User: Which surface of the target does this minibinder cover? The target is a bacterial NifU C-terminal domain-containing protein of the NIF system for FeS cluster assembly.

Target: MKPVMSEKAQLVAEDVAPEDREIADQIKDLLETRVRPAVAGDGGDIIFRGFRDGVVTLKMQGSCAGCPSSTATLKHGIENLLKHYIPEVQSVTQAA

Starting binder: HHLSKLSRRERRKLEKRIRLFEMIKDYLDENPDADEKSVILYFKIVKDLFDDEDYEFLIEEFEKEGNGSENDKLFLELLKKEKKQ

Modelled complex:
Amino acid sequence: MKPVMSEKAQLVAEDVAPEDREIADQIKDLLETRVRPAVAGDGGDIIFRGFRDGVVTLKMQGSCAGCPSSTATLKHGIENLLKHYIPEVQSVTQAA
Amino acid sequence: HHLSKLSRRERRKLEKRIRLFEMIKDYLDENPDADEKSVILYFKIVKDLFDDEDYEFLIEEFEKEGNGSENDKLFLELLKKEKKQ
């Protein structure tokens, strides 16, 4: 067993079924182009962690991590954005 | 406005705008204590969903609903600023 399970290694190993890779790429493109620039102005970031059964999993970092107001705002905003463009998306949740 | 007098295309546009208004109100109503930065962040994320007619509709609805919360007023001001640019 060669367990090097750093947080970065886990981010590279995204939780996405092979058949959903194109959907996940669309999700990541929207996050990169529409969301990450908006949150960067406040010192925050978001990281795609997976897409499974209609649920997008994100990790929030920086000033928006752990703040209930920022967390709820990002969940609503990203959910609204993604569902508009990507019918397969049902909800957005935070990674632990 | 009366939905029965609208074309099918106009009806679809109106239904989209109503859904946009409802999603925004859902956020604002569920997060009454959101600070100004949070409301601005939400707006930045969702504003690309709005076309010019959407802006006009949303501004009218926020003015008409008139609930007066600070965050409703802030969102209305963001809509007005973005429409003018």

Advisor: It covers a helical face spanning target R34 to D42 and S69 to Y85. The binder's second helix lays L41, I45 and L49 along it, while its first helix reaches target T73, H76 and N80. All structures and outcomes here come from computer prediction, not measurement.

User: What does K37R/S38N do?

Advisor: It is predicted to bind better and becomes the running best. Binder K37 only grazes target D42, whereas arginine forms a salt bridge with it and hydrogen-bonds to target S70. Binder N38 keeps serine's contacts with target S69 and T73 and adds a hydrogen bond to S70. Either longer side chain could be responsible.

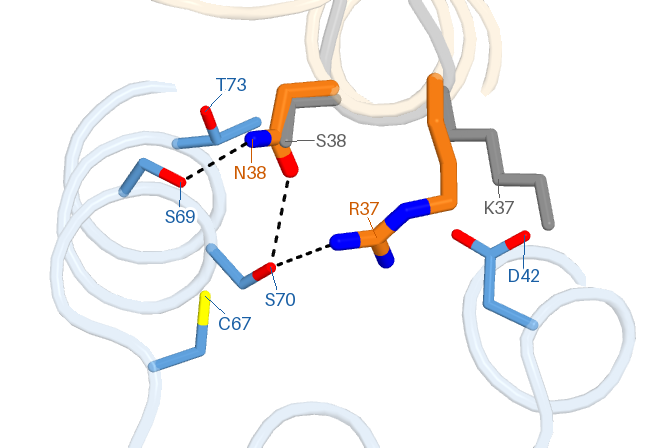
K37R/S38N near target D42, S69, S70 and T73, with old side chains gray, new ones orange and target residues blue. The close-ups each come from a single predicted structure, whose polar contacts are dashed; the text goes by what most predictions agree on, which may be fewer bonds.

User: And R37N/L41H?

Advisor: The calculation disfavors it. Asparagine at binder 37 loses the salt bridge to target D42. Binder H41 hydrogen-bonds to D42 but abandons leucine's packing against target A38, V39, T73 and L74, a largely nonpolar patch that probably suits leucine better.

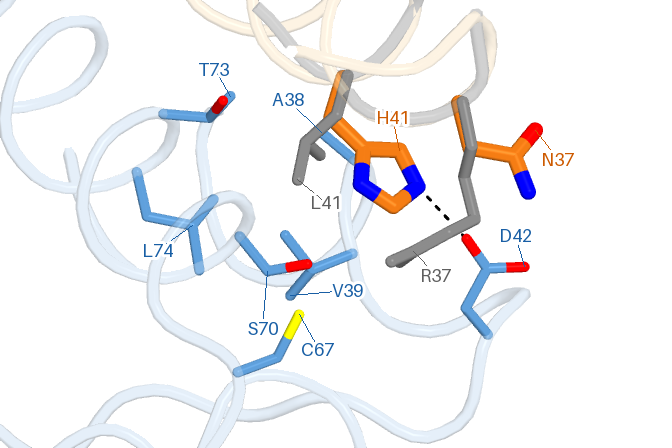
R37N/L41H beside target A38, V39, D42 and L74.

User: How does E30A/V46A fare?

Advisor: It is predicted to bind worse. Binder positions 30 and 31 both lose hydrogen bonds to target H76, and A46 no longer rests on target G77. Glycine has no side chain, so covering it may take more bulk than alanine offers.

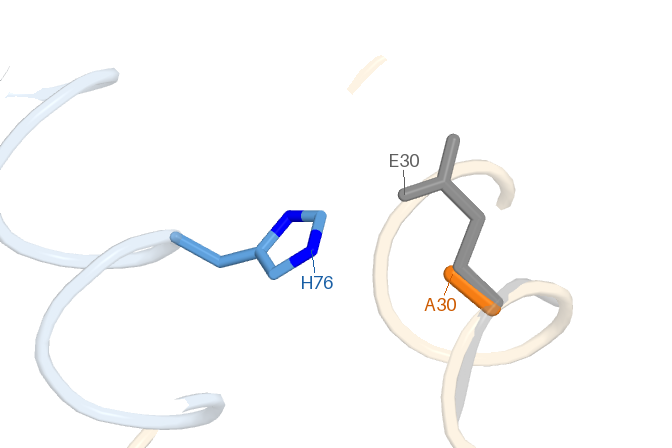
E30A next to target H76.

User: What about V46R/D48A?

Advisor: This pair is predicted to be very damaging. Binder R46 leaves target G77 for N80, and A48 still touches target R34 but cannot form aspartate's salt bridge. Hydrogen bonds from binder E30 and N31 to target H76 also vanish, so the cost may extend beyond the edited sites.

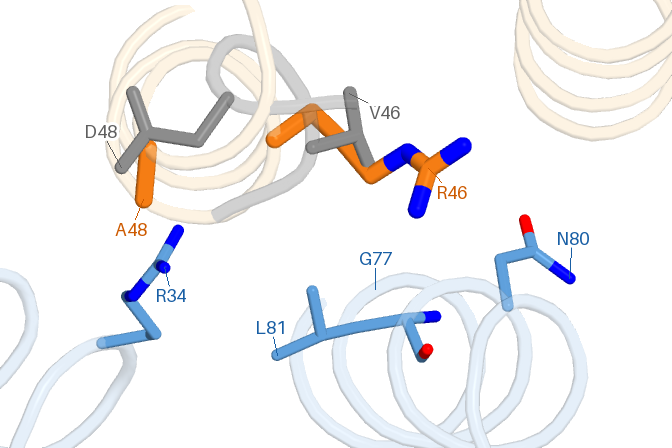
V46R/D48A among target R34, G77, N80 and L81.

User: And K16Q/D48W?

Advisor: It is predicted to be tolerated, with little change, and is not carried forward. Binder 16 loses its contact with target H84. Binder W48 trades the salt bridge for packing against target R34 and a backbone hydrogen bond with Y85. That salt bridge therefore seems replaceable.

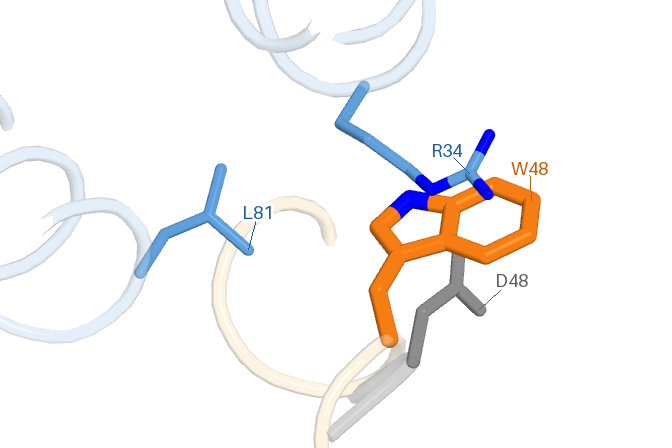
D48W beside target R34 and L81.

User: What happens with N38P/I45S?

Advisor: Binding is predicted to be far worse, and the model finds no reliable placement for the binder. Proline can disrupt a helix and lacks binder N38's hydrogen-bonding side chain, while serine removes I45's nonpolar cover over target G77 and L81. Either could explain the result.

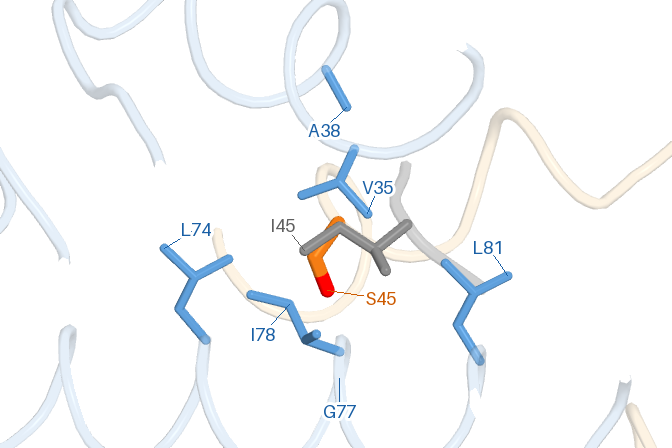
I45S near target G77, I78 and L81.

User: How about Y27E/K44A?

Advisor: The calculation strongly disfavors it. Binder 44 only brushes target A38 either way, and E27 retains contact with target T73 and H76, even adding a hydrogen bond. However, binder E30 and N31 lose their bonds to H76, and N38 its bond to target S69. Replacing the ring with a charge may unsettle this region.

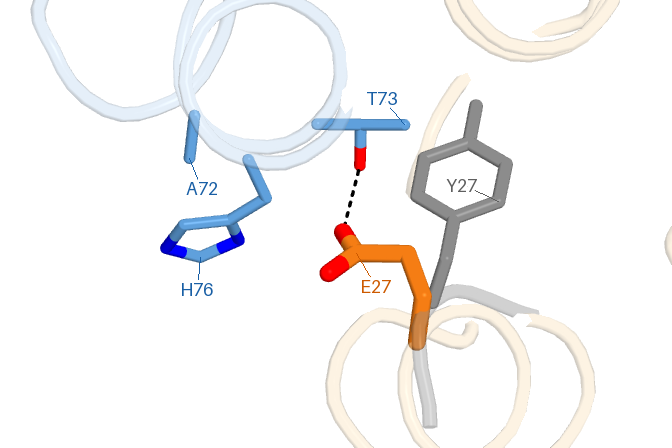
Y27E facing target A72, T73 and H76.

User: And Y27F/N38R?

Advisor: It is predicted to bind much worse. Binder F27 preserves the ring's packing but lacks the hydroxyl that bonds to target T73. Binder R38 still touches T73 but loses the hydrogen bonds to target S69 and S70. These small polar residues appear to reward well-placed partners, though the losses cannot be separated.

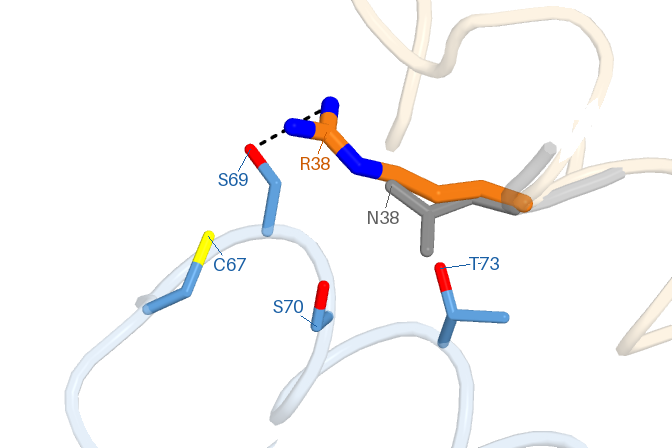
N38R near target S69, S70 and T73.

User: What does N38L/L49H give?

Advisor: A design predicted to bind worse. Binder L38 lies against target S69, S70 and T73, but its side chain cannot hydrogen-bond. Binder H49 keeps leucine's contacts with target L81, H84 and Y85 and adds a bond to N80. That may not repay putting a polar ring against L81 and a nonpolar group against the serines.

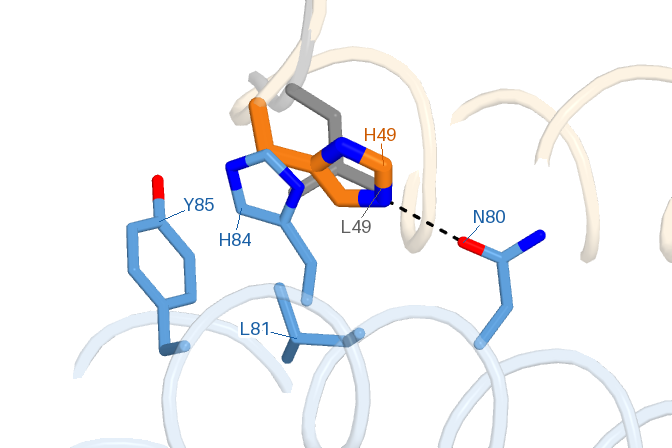
L49H among target N80, L81, H84 and Y85.

User: And M23L/I45V?

Advisor: The calculation disfavors this design. Binder 23 touches target N80 as before, but the shorter V45 contacts target G77 and I78 instead of G77 and L81. Binder R37 also loses its salt bridge, and L41 its contact with target A38. Isoleucine's extra carbon may help seat the helix.

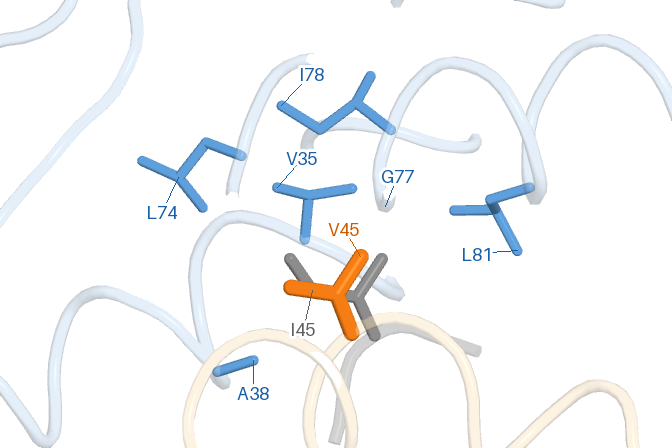
I45V near target G77, I78 and L81.

User: How does K44E/L49A compare?

Advisor: It is predicted to be damaging. Binder 44 stays at the fringe of target A38, while A49 retains target H84 but no longer reaches L81 or Y85. Lost packing is a plausible cause, as is the new negative charge near target D42.

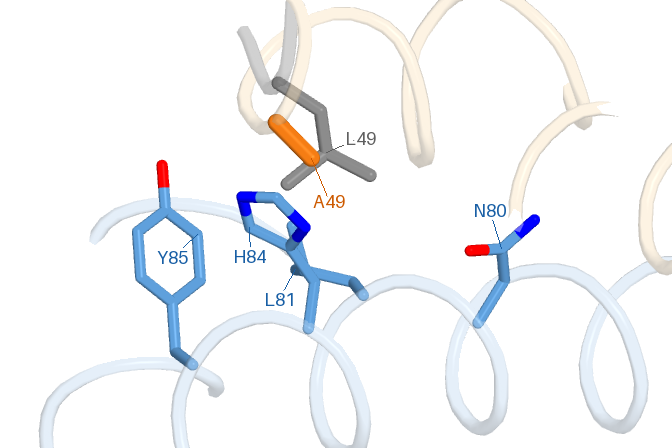
L49A beside target L81, H84 and Y85.

User: What about E30Y/L49Y?

Advisor: Far worse binding is predicted, and the binder shifts position. Binder Y30 packs against target T73 and H76 in place of glutamate's hydrogen bond, while Y49 exchanges target H84 for R34. Binder Y27 loses its bond to T73 and its packing with H76. One or both rings may be too bulky for the original arrangement.

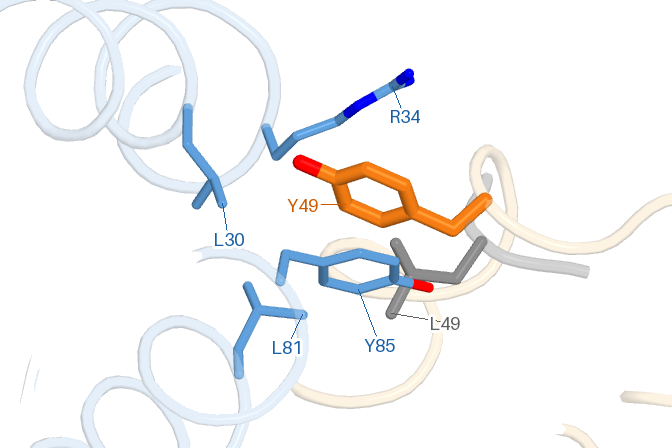
L49Y near target R34, L81 and Y85, with the old binder overlaid on the new pose.

User: And N31L/L41R?

Advisor: It is strongly disfavored by the calculation, which yields no trustworthy binding arrangement. Leucine cannot make binder N31's hydrogen bond to target H76. Arginine puts a charge where binder L41 meets target A38, V39 and L74, which may be costly, as the design containing H41 also suggests.

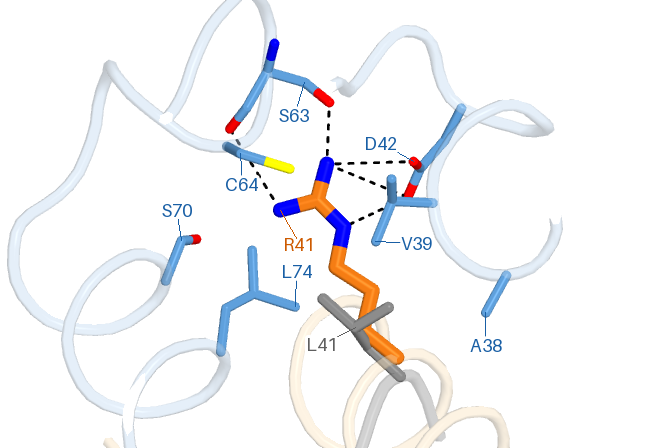
L41R near target A38, V39, D42 and L74.

User: What does N31V/L49I do?

Advisor: It is predicted to be advantageous and becomes the running best. In the binder's loop, V31 gives up the bond to target H76 and nestles against target S69 and A72. Binder I49 keeps target L81 and H84 but releases Y85.

Nearby, binder D33 gains a hydrogen bond to target S69 as N38 loses its own, and binder E30 now packs against H76. Binder R37's salt bridge disappears, so neither it nor N31's bond seems essential. A snugger loop could explain the gain, but neither edit appears alone.

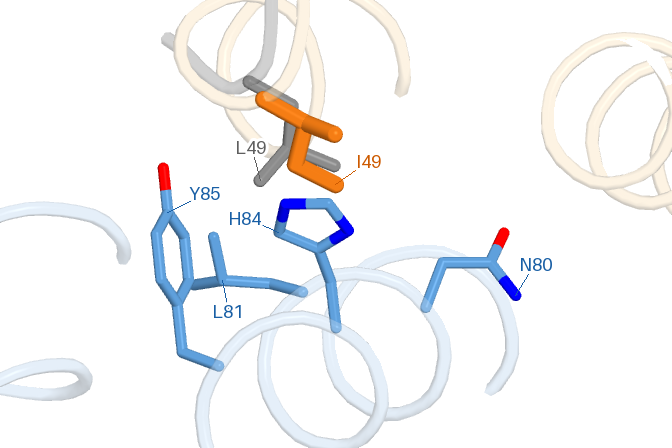
L49I among target N80, L81, H84 and Y85.

User: How about V46L/S69T?

Advisor: The calculation is indifferent, so the running best stands. Binder L46 moves from target G77 to N80 and L81, while binder D48 loses some contact with target R34 and Y85, perhaps an even trade. Binder position 69, in a loop, makes no lasting target contact with either side chain.

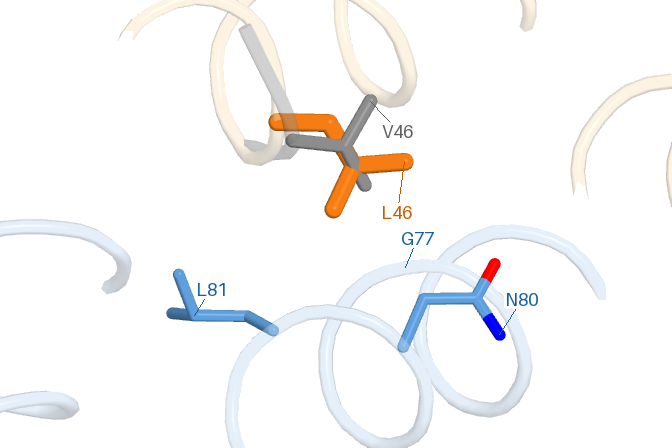
V46L near target G77, N80 and L81.

User: And K25M/K44R?

Advisor: It is predicted to be tolerated, without a clear gain, and is not kept. Binder 25 stays off the target. Binder R44, where lysine only skims target A38, forms a salt bridge with target D42. The contacts do not explain why this brings no benefit.

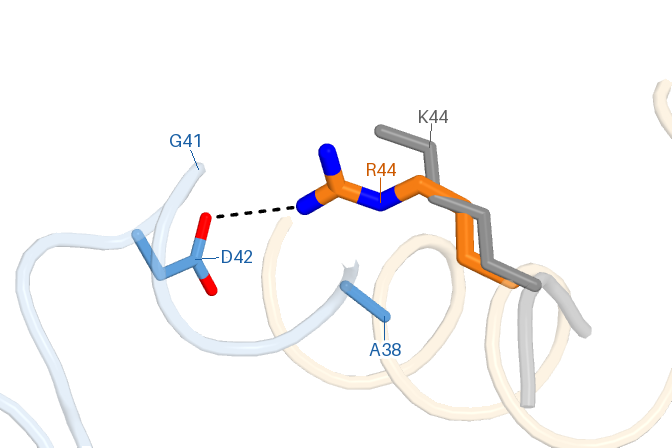
K44R near target A38, G41 and D42.

User: Which design is best overall?

Advisor: The one carrying N31V/K37R/S38N/L49I. It is predicted to bind far better than the start, with a confidently modelled interface.

Final binder: HHLSKLSRRERRKLEKRIRLFEMIKDYLDEVPDADERNVILYFKIVKDIFDDEDYEFLIEEFEKEGNGSENDKLFLELLKKEKKQ

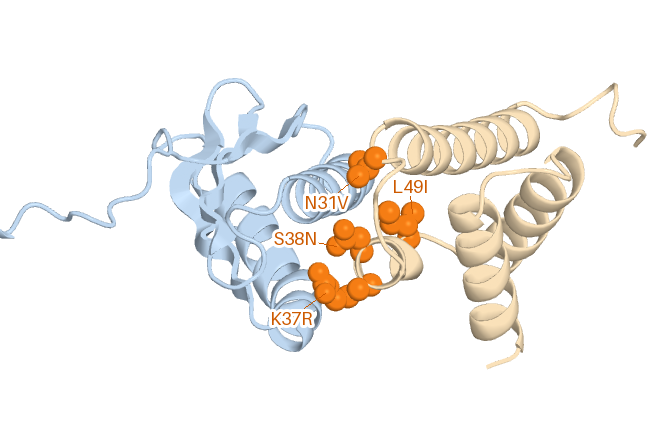
The final complex, with the target pale blue, the binder pale orange and side chains differing from the start as orange spheres.

User: What does this target want from a binder?

Advisor: The predictions favor an aliphatic stripe with polar partners alongside, though paired edits make each position's role an inference. On the binder, the stripe is L41 against target A38, V39 and L74, I45 against G77 and L81, and isoleucine or leucine at 49 against L81 and H84. Valine or leucine suits binder 46.

Alongside, they favor binder Y27 and E30 at target T73 and H76, N38 bonding to target S70, and V31 against target S69 and A72. Binder Y42, which covers target H76 and G77 and bonds to N80, is never varied. Binder 48 accepts aspartate or tryptophan beside target R34, and a salt bridge to target D42 appears optional.

The predictions argue against polar or charged side chains at binder 41, smaller ones at 45, alanine or rings at 49, alanine or arginine at 46, and replacing Y27, E30 or N38 with the alternatives seen here.